# Minibinder substitutions against a Rhodopseudomonas ABM domain-containing protein

Target sequence: METDQARAIHLKLRCRGPDGQDLIDYLREAAPFYQELPGVTIRLLRNVERPGEFVEIVEYATREAFDADQIRIAEDQQMLKLLGRWRALLTDPPVVEHYEDISTSIG

Starting binder: SARDFADIFPAVLYARWYLDILEDDDDNEEVIRELRELREYTREALRRVVDLLEELAEDGDDSREYNILSHFKNALRRTLDHIDEMLEEREQ

In silico complex, binder last:
Amino acid sequence: METDQARAIHLKLRCRGPDGQDLIDYLREAAPFYQELPGVTIRLLRNVERPGEFVEIVEYATREAFDADQIRIAEDQQMLKLLGRWRALLTDPPVVEHYEDISTSIG
Amino acid sequence: SARDFADIFPAVLYARWYLDILEDDDDNEEVIRELRELREYTREALRRVVDLLEELAEDGDDSREYNILSHFKNALRRTLDHIDEMLEEREQ
């Protein structure tokens, strides 16, 4: 049944360059801006076997945070500028998966 | 539904990503061909958003989904305008 649950977006990324250092540098700068929106948290995972590949995880504490970030991604001029820089770091289109956090369903 | 919405965001992200790639590519004939394909892809995504908005409008326009999809509709229209502009420049 639908609840007002936390959400996450997983972005599987393949980056230009040998170790994806440009993505790390980008997020060091950009993640604070992303997280200014209440309820948004950024995590970054690097594939240990393929170091130029990452999963960027955007966690939303509430549905409201998710909805607000979707509008920001579509319309906010600073976010559009940042996303343009982000896209330039990738060799392939990101693979995007959307999740609801159903951890309360397991205790 | 949440699944229909989830399909639209990836389509917007892909279209913007590929458009950025093509903007910097110097192979004019290949870029024109790829822009035409991207235009059709983007038009299909826009049609899906419009269809979803029409479905939601049966209940008025006060849903959060309606508002978010309206913003993605505008983003897709802007992407299509950009594709058309690039085609005009390259087809001269």
């Amino acid at each position: 049944m639908e609840t007002d649950q936390a959400r996450a977006i997983h972005l599987k990324l393949r980056c230009r360059g040998p170790d994806g250092q440009d993505l790390i540098d980008y997020l060091r700068e950009a993640a604070p801006f992303y997280q200014e929106l209440p309820g948004v948290t950024i995590r970054l995972l690097r594939n240990v076997e393929r170091p130029g590949e990452f999963v960027e995880i955007v966690e939303y504490a509430t549905r409201e945070a998710f909805d607000a970030d979707q509008i920001r991604i579509a319309e906010d001029q600073q976010m559009l500028k940042l996303l343009g820089r982000w896209r330039a770091l990738l060799t392939d289109p990101p693979v995007v998966e959307h999740y609801e956090d159903i951890s309360t369903s397991i205790g | 539904s949440a699944r229909d919405f989830a399909d639209i965001f990836p389509a917007v992200l892909y279209a913007r990503w590929y458009l950025d790639i093509l903007e910097d590519d110097d192979d004019n004939e290949e870029v024109i061909r790829e822009l035409r394909e991207l235009r059709e892809y983007t038009r299909e995504a826009l049609r899906r958003v419009v269809d979803l908005l029409e479905e939601l409008a049966e209940d008025g326009d006060d849903s959060r989904e309606y508002n978010i999809l309206s913003h993605f509709k505008n983003a897709l229209r802007r992407t299509l305008d950009h594709i058309d502009e690039m085609l005009e420049e390259r087809e001269q």

All structures and binding changes here are computed predictions, not measurements.

## W17Y and I68V

Binder Trp17 rests against target Arg87 and the Thr91–Pro93 loop, while binder Ile68 meets target Asp67 and Ile71. Predicted binding is essentially unchanged, so the starting design remains the parent sequence. The binder shifts, bringing Tyr17 against target Gly84 and Arg87, and Val68 adds target Gln70 to its contacts.

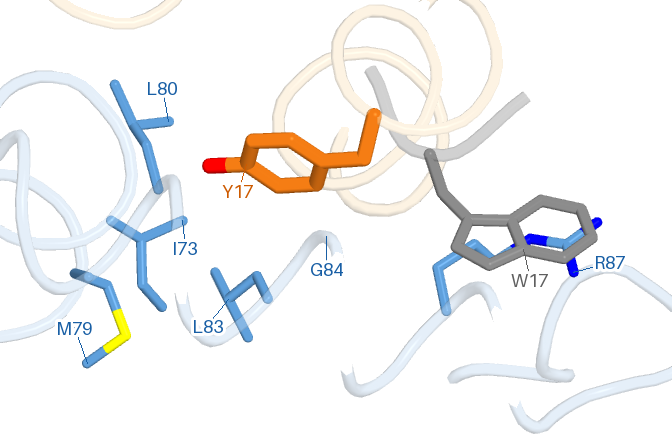
W17Y near target Gly84 and Arg87, with the old binder overlaid on the new pose (old side chain gray, new orange, target residues blue). These views use one predicted model apiece and draw its polar contacts as dashes; the text follows the consensus of the predictions, so the two can differ.

## W17H and F72L

This variant replaces the binder's loop-facing Trp17 and its Phe72, which lies against target Gln70 and Ala74. The calculation strongly disfavors it. No reliable binding mode emerges, possibly because two large nonpolar surfaces shrink at once.

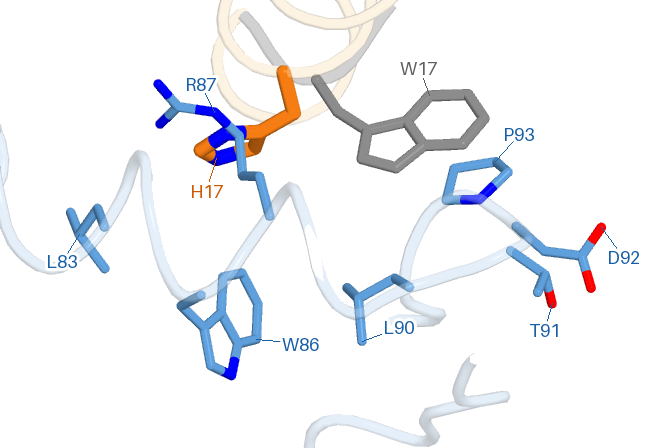
W17H overlaid on the earlier pose, near target Arg87 and Thr91–Pro93.

## I68T, H71Q and R78H

Binder Ile68 and His71 both touch target Ile71. His71 also hydrogen-bonds to target Glu75, with which binder Arg78 forms a salt bridge. Predicted binding falls sharply, and the model cannot place the binder with confidence. Lost nonpolar surface and lost charge pairing could both contribute.

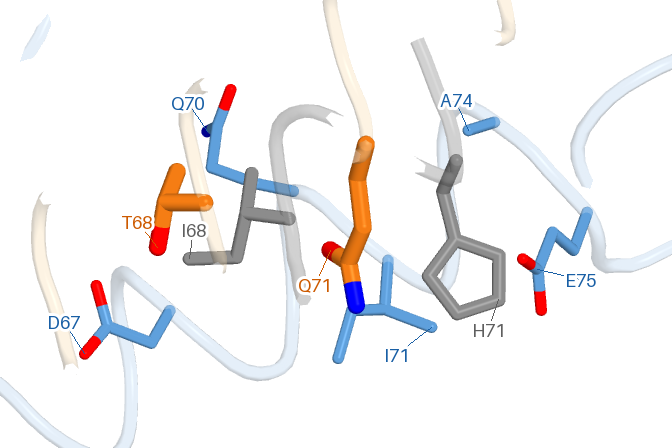
H71Q and I68T near target Asp67, Ile71 and Glu75.

## R16V and I68L

Binder Arg16 lies against the like-charged target Arg87, and binder Ile68 against target Asp67 and Ile71. The pair is disfavored by the calculation. With the placement uncertain, contacts offer no explanation.

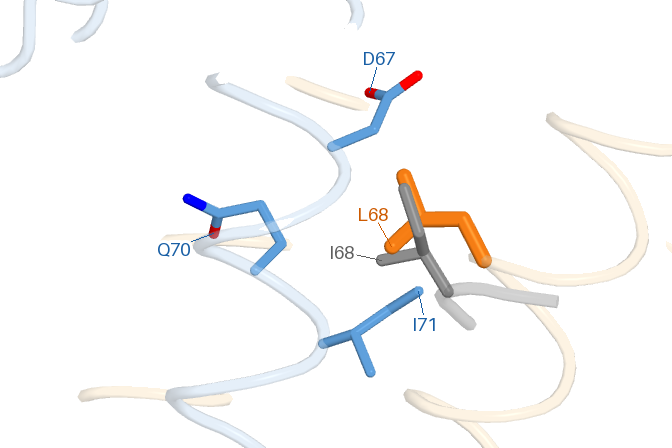
I68L beside target Asp67, Gln70 and Ile71.

## F9Y and R64V

Binder Phe9 sits on target Ile73 and Val96, and binder Arg64 pairs with target Asp67. Predicted binding is reduced, with no dependable pose. A hydroxyl may suit the nonpolar patch poorly, though its effect cannot be separated from that of R64V.

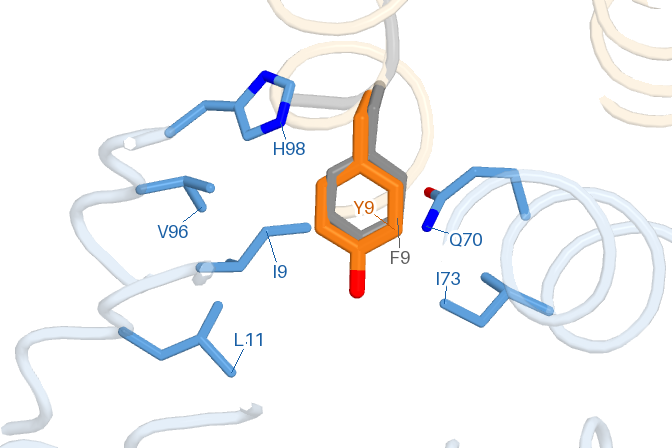
F9Y near target Ile73, Val96 and His98.

## F5R

Binder Phe5, in the first helix, contacts target Phe66. Predicted binding improves, and this variant becomes the parent sequence. Arg5 makes a salt bridge with target Asp67 and a hydrogen bond to target Gln70. A polar side chain probably suits this site better than an aromatic ring, despite the nearby positive charge of target Arg63.

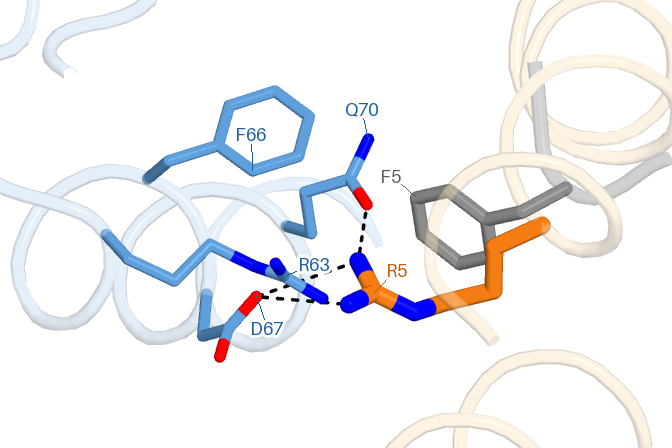
F5R among target Arg63, Phe66, Asp67 and Gln70.

## A6L and F9S

Binder Ala6 touches target His98, while binder Phe9 now reaches target Ile9, Gln70, Ile73 and Val96. The result is a large drop in predicted binding. Leu6 finds no lasting partner, Ser9 only grazes Gln70, and binder Arg5 loses its salt bridge and hydrogen bond. Uncovering the nonpolar patch beneath Phe9 is a likely contributor.

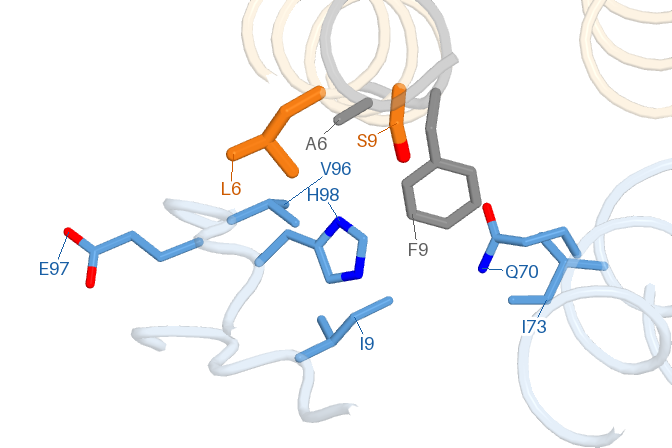
F9S and A6L near target Ile73, Val96 and His98.

## A2E and W17Y

Binder Ala2 is just within reach of target Arg7 and Arg63, and binder Trp17 contacts target Arg87, Asp92 and Pro93. The calculation favors the pair, and both enter the parent sequence. Glu2 forms salt bridges with both neighboring arginines, whereas Tyr17 retains only Arg87. Charge complementarity at position 2 is the plausible gain, although it is not tested alone.

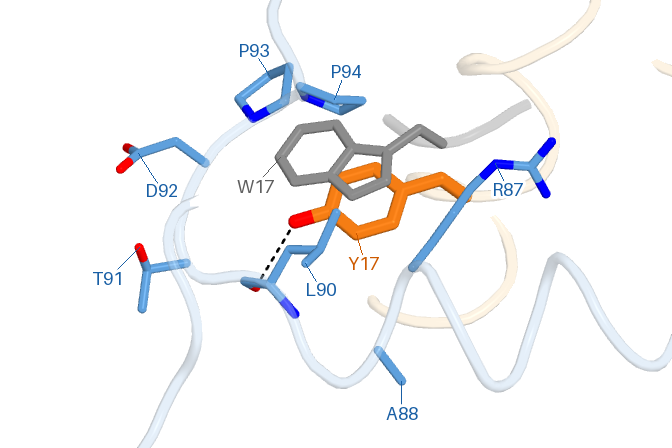
W17Y beside target Arg87 and the Leu90–Pro94 loop.

## E65L and I68Y

Binder Glu65 makes marginal contact with target Arg63, and binder Ile68 sits against target Asp67 and Ile71. Predicted binding is greatly reduced, and no convincing complex forms. Tyrosine may be too bulky here, and leucine removes a negative charge near Arg63.

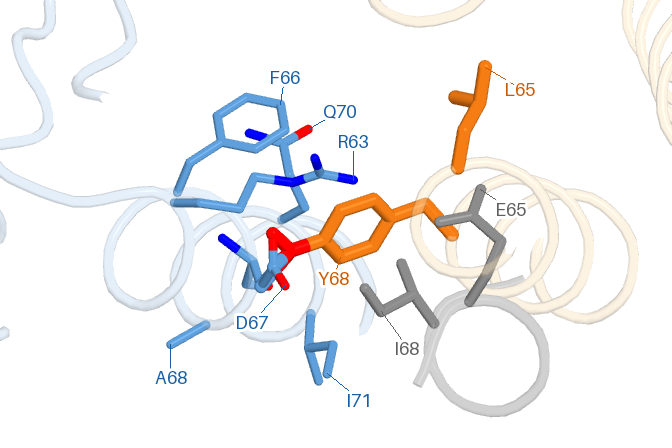
I68Y and E65L near target Arg63, Asp67 and Ile71.

## N74L

Binder Asn74 brushes target Glu75. The substitution is disfavored by the calculation. Leu74 makes similarly faint contact, so the contacts explain little, though a nonpolar group may be a poorer neighbor for a carboxylate.

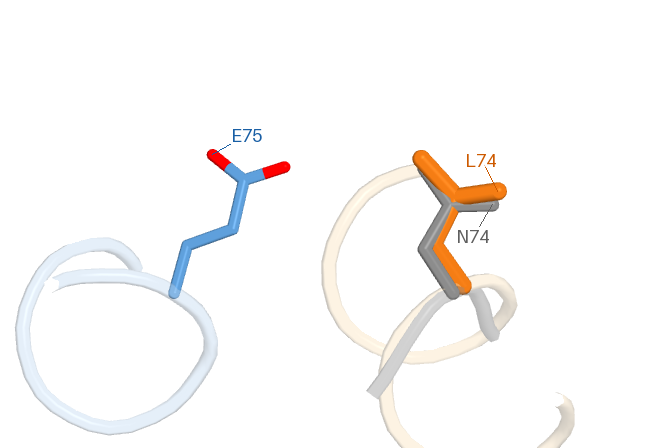
N74L beside target Glu75.

## A6H, P10K and L13M

Binder Ala6 touches target His98, binder Pro10 skims target Val96, and binder Leu13 meets target Leu83 and Trp86. Predicted binding is improved, and all three substitutions carry forward. His6 lies along target Val96–His98, Lys10 rests on Val96, and Met13 spans target Trp86 and Val96. Fuller coverage of the strand may help, as may removing a proline from the binder's helix, but no single substitution can be credited.

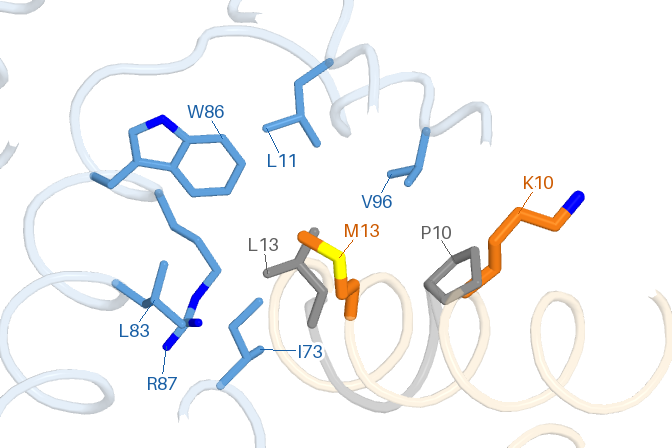
L13M and P10K near target Trp86 and Val96.

## R5N, Y17W and F72L

Binder Arg5 bonds with target Asp67 and Gln70. Binder Tyr17 now lies along target Arg87 and the following loop, and binder Phe72 covers target Gln70 and Ala74. Predicted binding barely moves, and the parent sequence stays. Trp17 keeps most loop contacts, including a hydrogen bond to the target Asp92 backbone, but Asn5 disengages and Leu72 scarcely reaches Ala74. New hydrogen bonds from binder Arg16 to the backbone of target Ile73 and Ala74 may compensate.

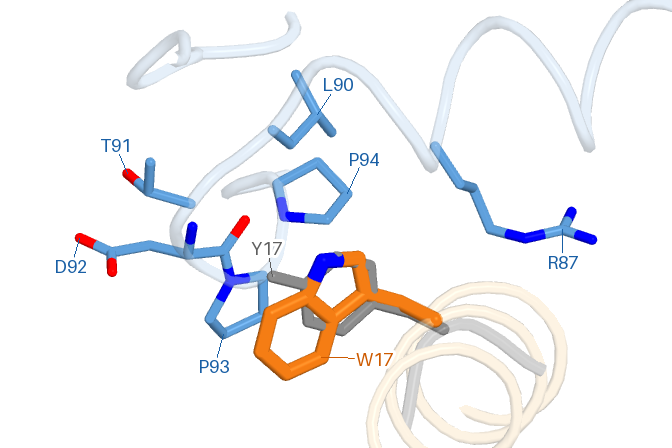
Y17W against target Arg87 and Leu90–Pro94.

## Y17R, D20N and E65M

Binder Tyr17 lines the target's Leu90–Pro94 loop, binder Asp20 pairs with target Arg87, and binder Glu65 lightly touches target Arg63. This combination is heavily disfavored by the calculation. The binder shifts, Arg17 contacts only Arg87, Asn20 loses its partner, and Met65 remains peripheral. Losing the ring while making Arg87's surroundings more positive probably hurts.

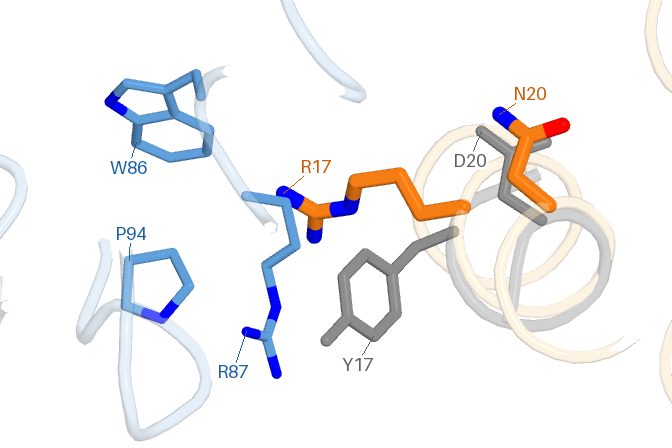
Y17R and D20N near target Trp86, Arg87 and Pro94, with the old binder overlaid on the new pose.

## I21K and I68V

Binder Ile21 has no consistent target partner, while binder Ile68 contacts target Asp67 and Ile71. Predicted binding rises, making this the parent sequence. Lys21 hydrogen-bonds to the backbone of target Leu90, despite approaching target Arg16, and Val68 keeps both contacts. Binder Tyr17 also gains a hydrogen bond to the target Thr91 backbone. Better anchoring of the loop is a plausible reason, though the two substitutions are not separated.

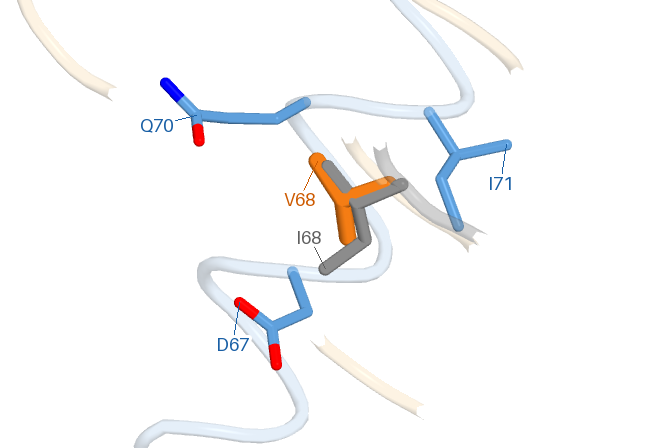
I68V against target Asp67, Gln70 and Ile71.

## R5W and D62S

Binder Arg5 engages target Phe66, Asp67 and Gln70, while Asp62, in a binder loop, makes no regular target contact. Predicted binding drops steeply. Neither new residue holds onto the target, and binder His6 and Tyr17 each lose a hydrogen bond to its backbone. As with Phe5, an aromatic ring seems ill-suited to this polar site.

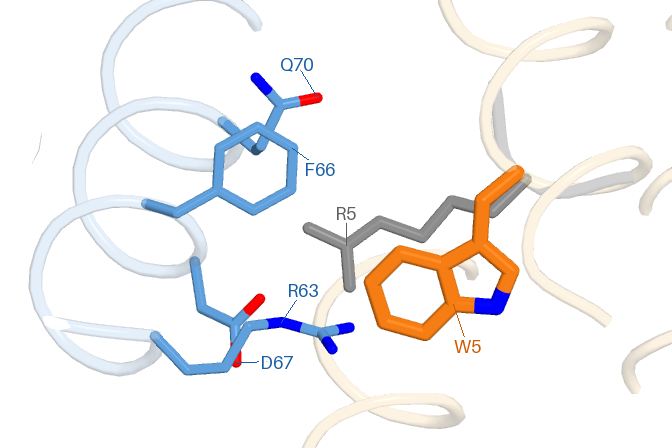
R5W near target Arg63, Phe66, Asp67 and Gln70.

## F72T

Binder Phe72 rests on target Gln70 and Ala74. The calculation disfavors the substitution. Thr72 makes no persistent contact, and binder Asn74 loses a hydrogen bond to target Glu75. Threonine is probably too short to fill the ring's place.

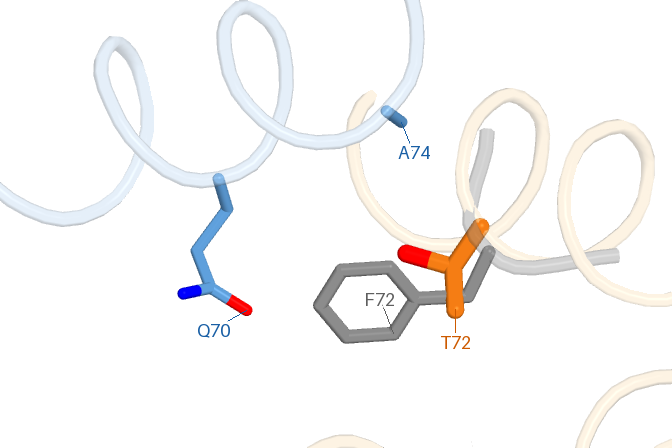
F72T near target Gln70 and Ala74.

## D62G and R77K

Neither binder Asp62 nor Arg77 contacts the target consistently. Predicted binding is about the same, and the parent sequence is retained. Both replacements also stay clear of the target, which likely explains the tolerance.

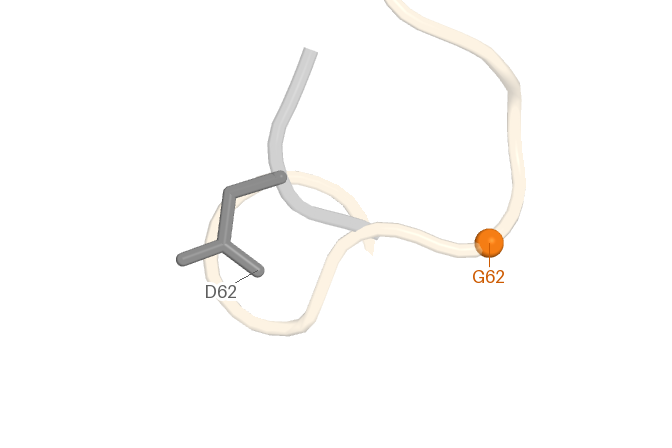
D62G, with the old binder overlaid on the new pose and no target residue close enough to draw.

## K10R and R64P

Binder Lys10 lies on target Val96, and binder Arg64 forms salt bridges with target Glu64 and Asp67. The calculation shows no clear preference, so neither substitution is kept. Arg10 and Pro64 make only glancing contacts, suggesting that the Arg64 salt bridges contribute little.

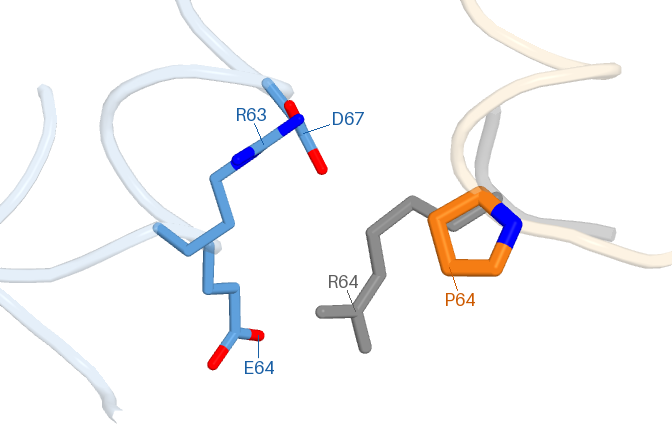
R64P near target Arg63, Glu64 and Asp67.

## The final design

The best design carries A2E, F5R, A6H, P10K, L13M, W17Y, I21K and I68V. Its predicted binding is far better than that of the start, and its interface is modelled with confidence.

Final binder: SERDRHDIFKAVMYARYYLDKLEDDDDNEEVIRELRELREYTREALRRVVDLLEELAEDGDDSREYNVLSHFKNALRRTLDHIDEMLEEREQ

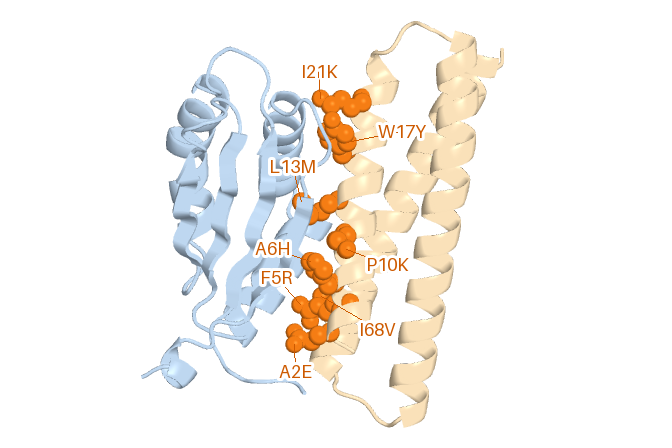
The final complex, with the target pale blue, the binder pale orange and the substituted side chains as orange spheres.

## What the predictions favor

The binder's first and third helices carry the interface, although the preferences below often rest on combined substitutions.

Along the first helix, the predictions favor an acidic residue at position 2, facing target Arg7 and Arg63, and a polar one at 5, with arginine reaching target Asp67 and Gln70. His6, Phe9, Lys10 and Met13 cover the region around target Val96. Position 17 suits tyrosine or tryptophan against the target's Thr91–Pro94 loop, with Asp20 pairing with target Arg87 and Lys21 reaching the loop backbone.

On the third helix, they favor valine or isoleucine at 68 and a sizable nonpolar residue at 72, while His71, Asn74 and Arg78 offer polar partners to target Glu75.

The substitutions to avoid are aromatic rings at binder position 5, small polar residues at 9 or 72, and leucine at 74. Variants with histidine or arginine at 17, or with threonine, leucine or tyrosine at 68, are also disfavored.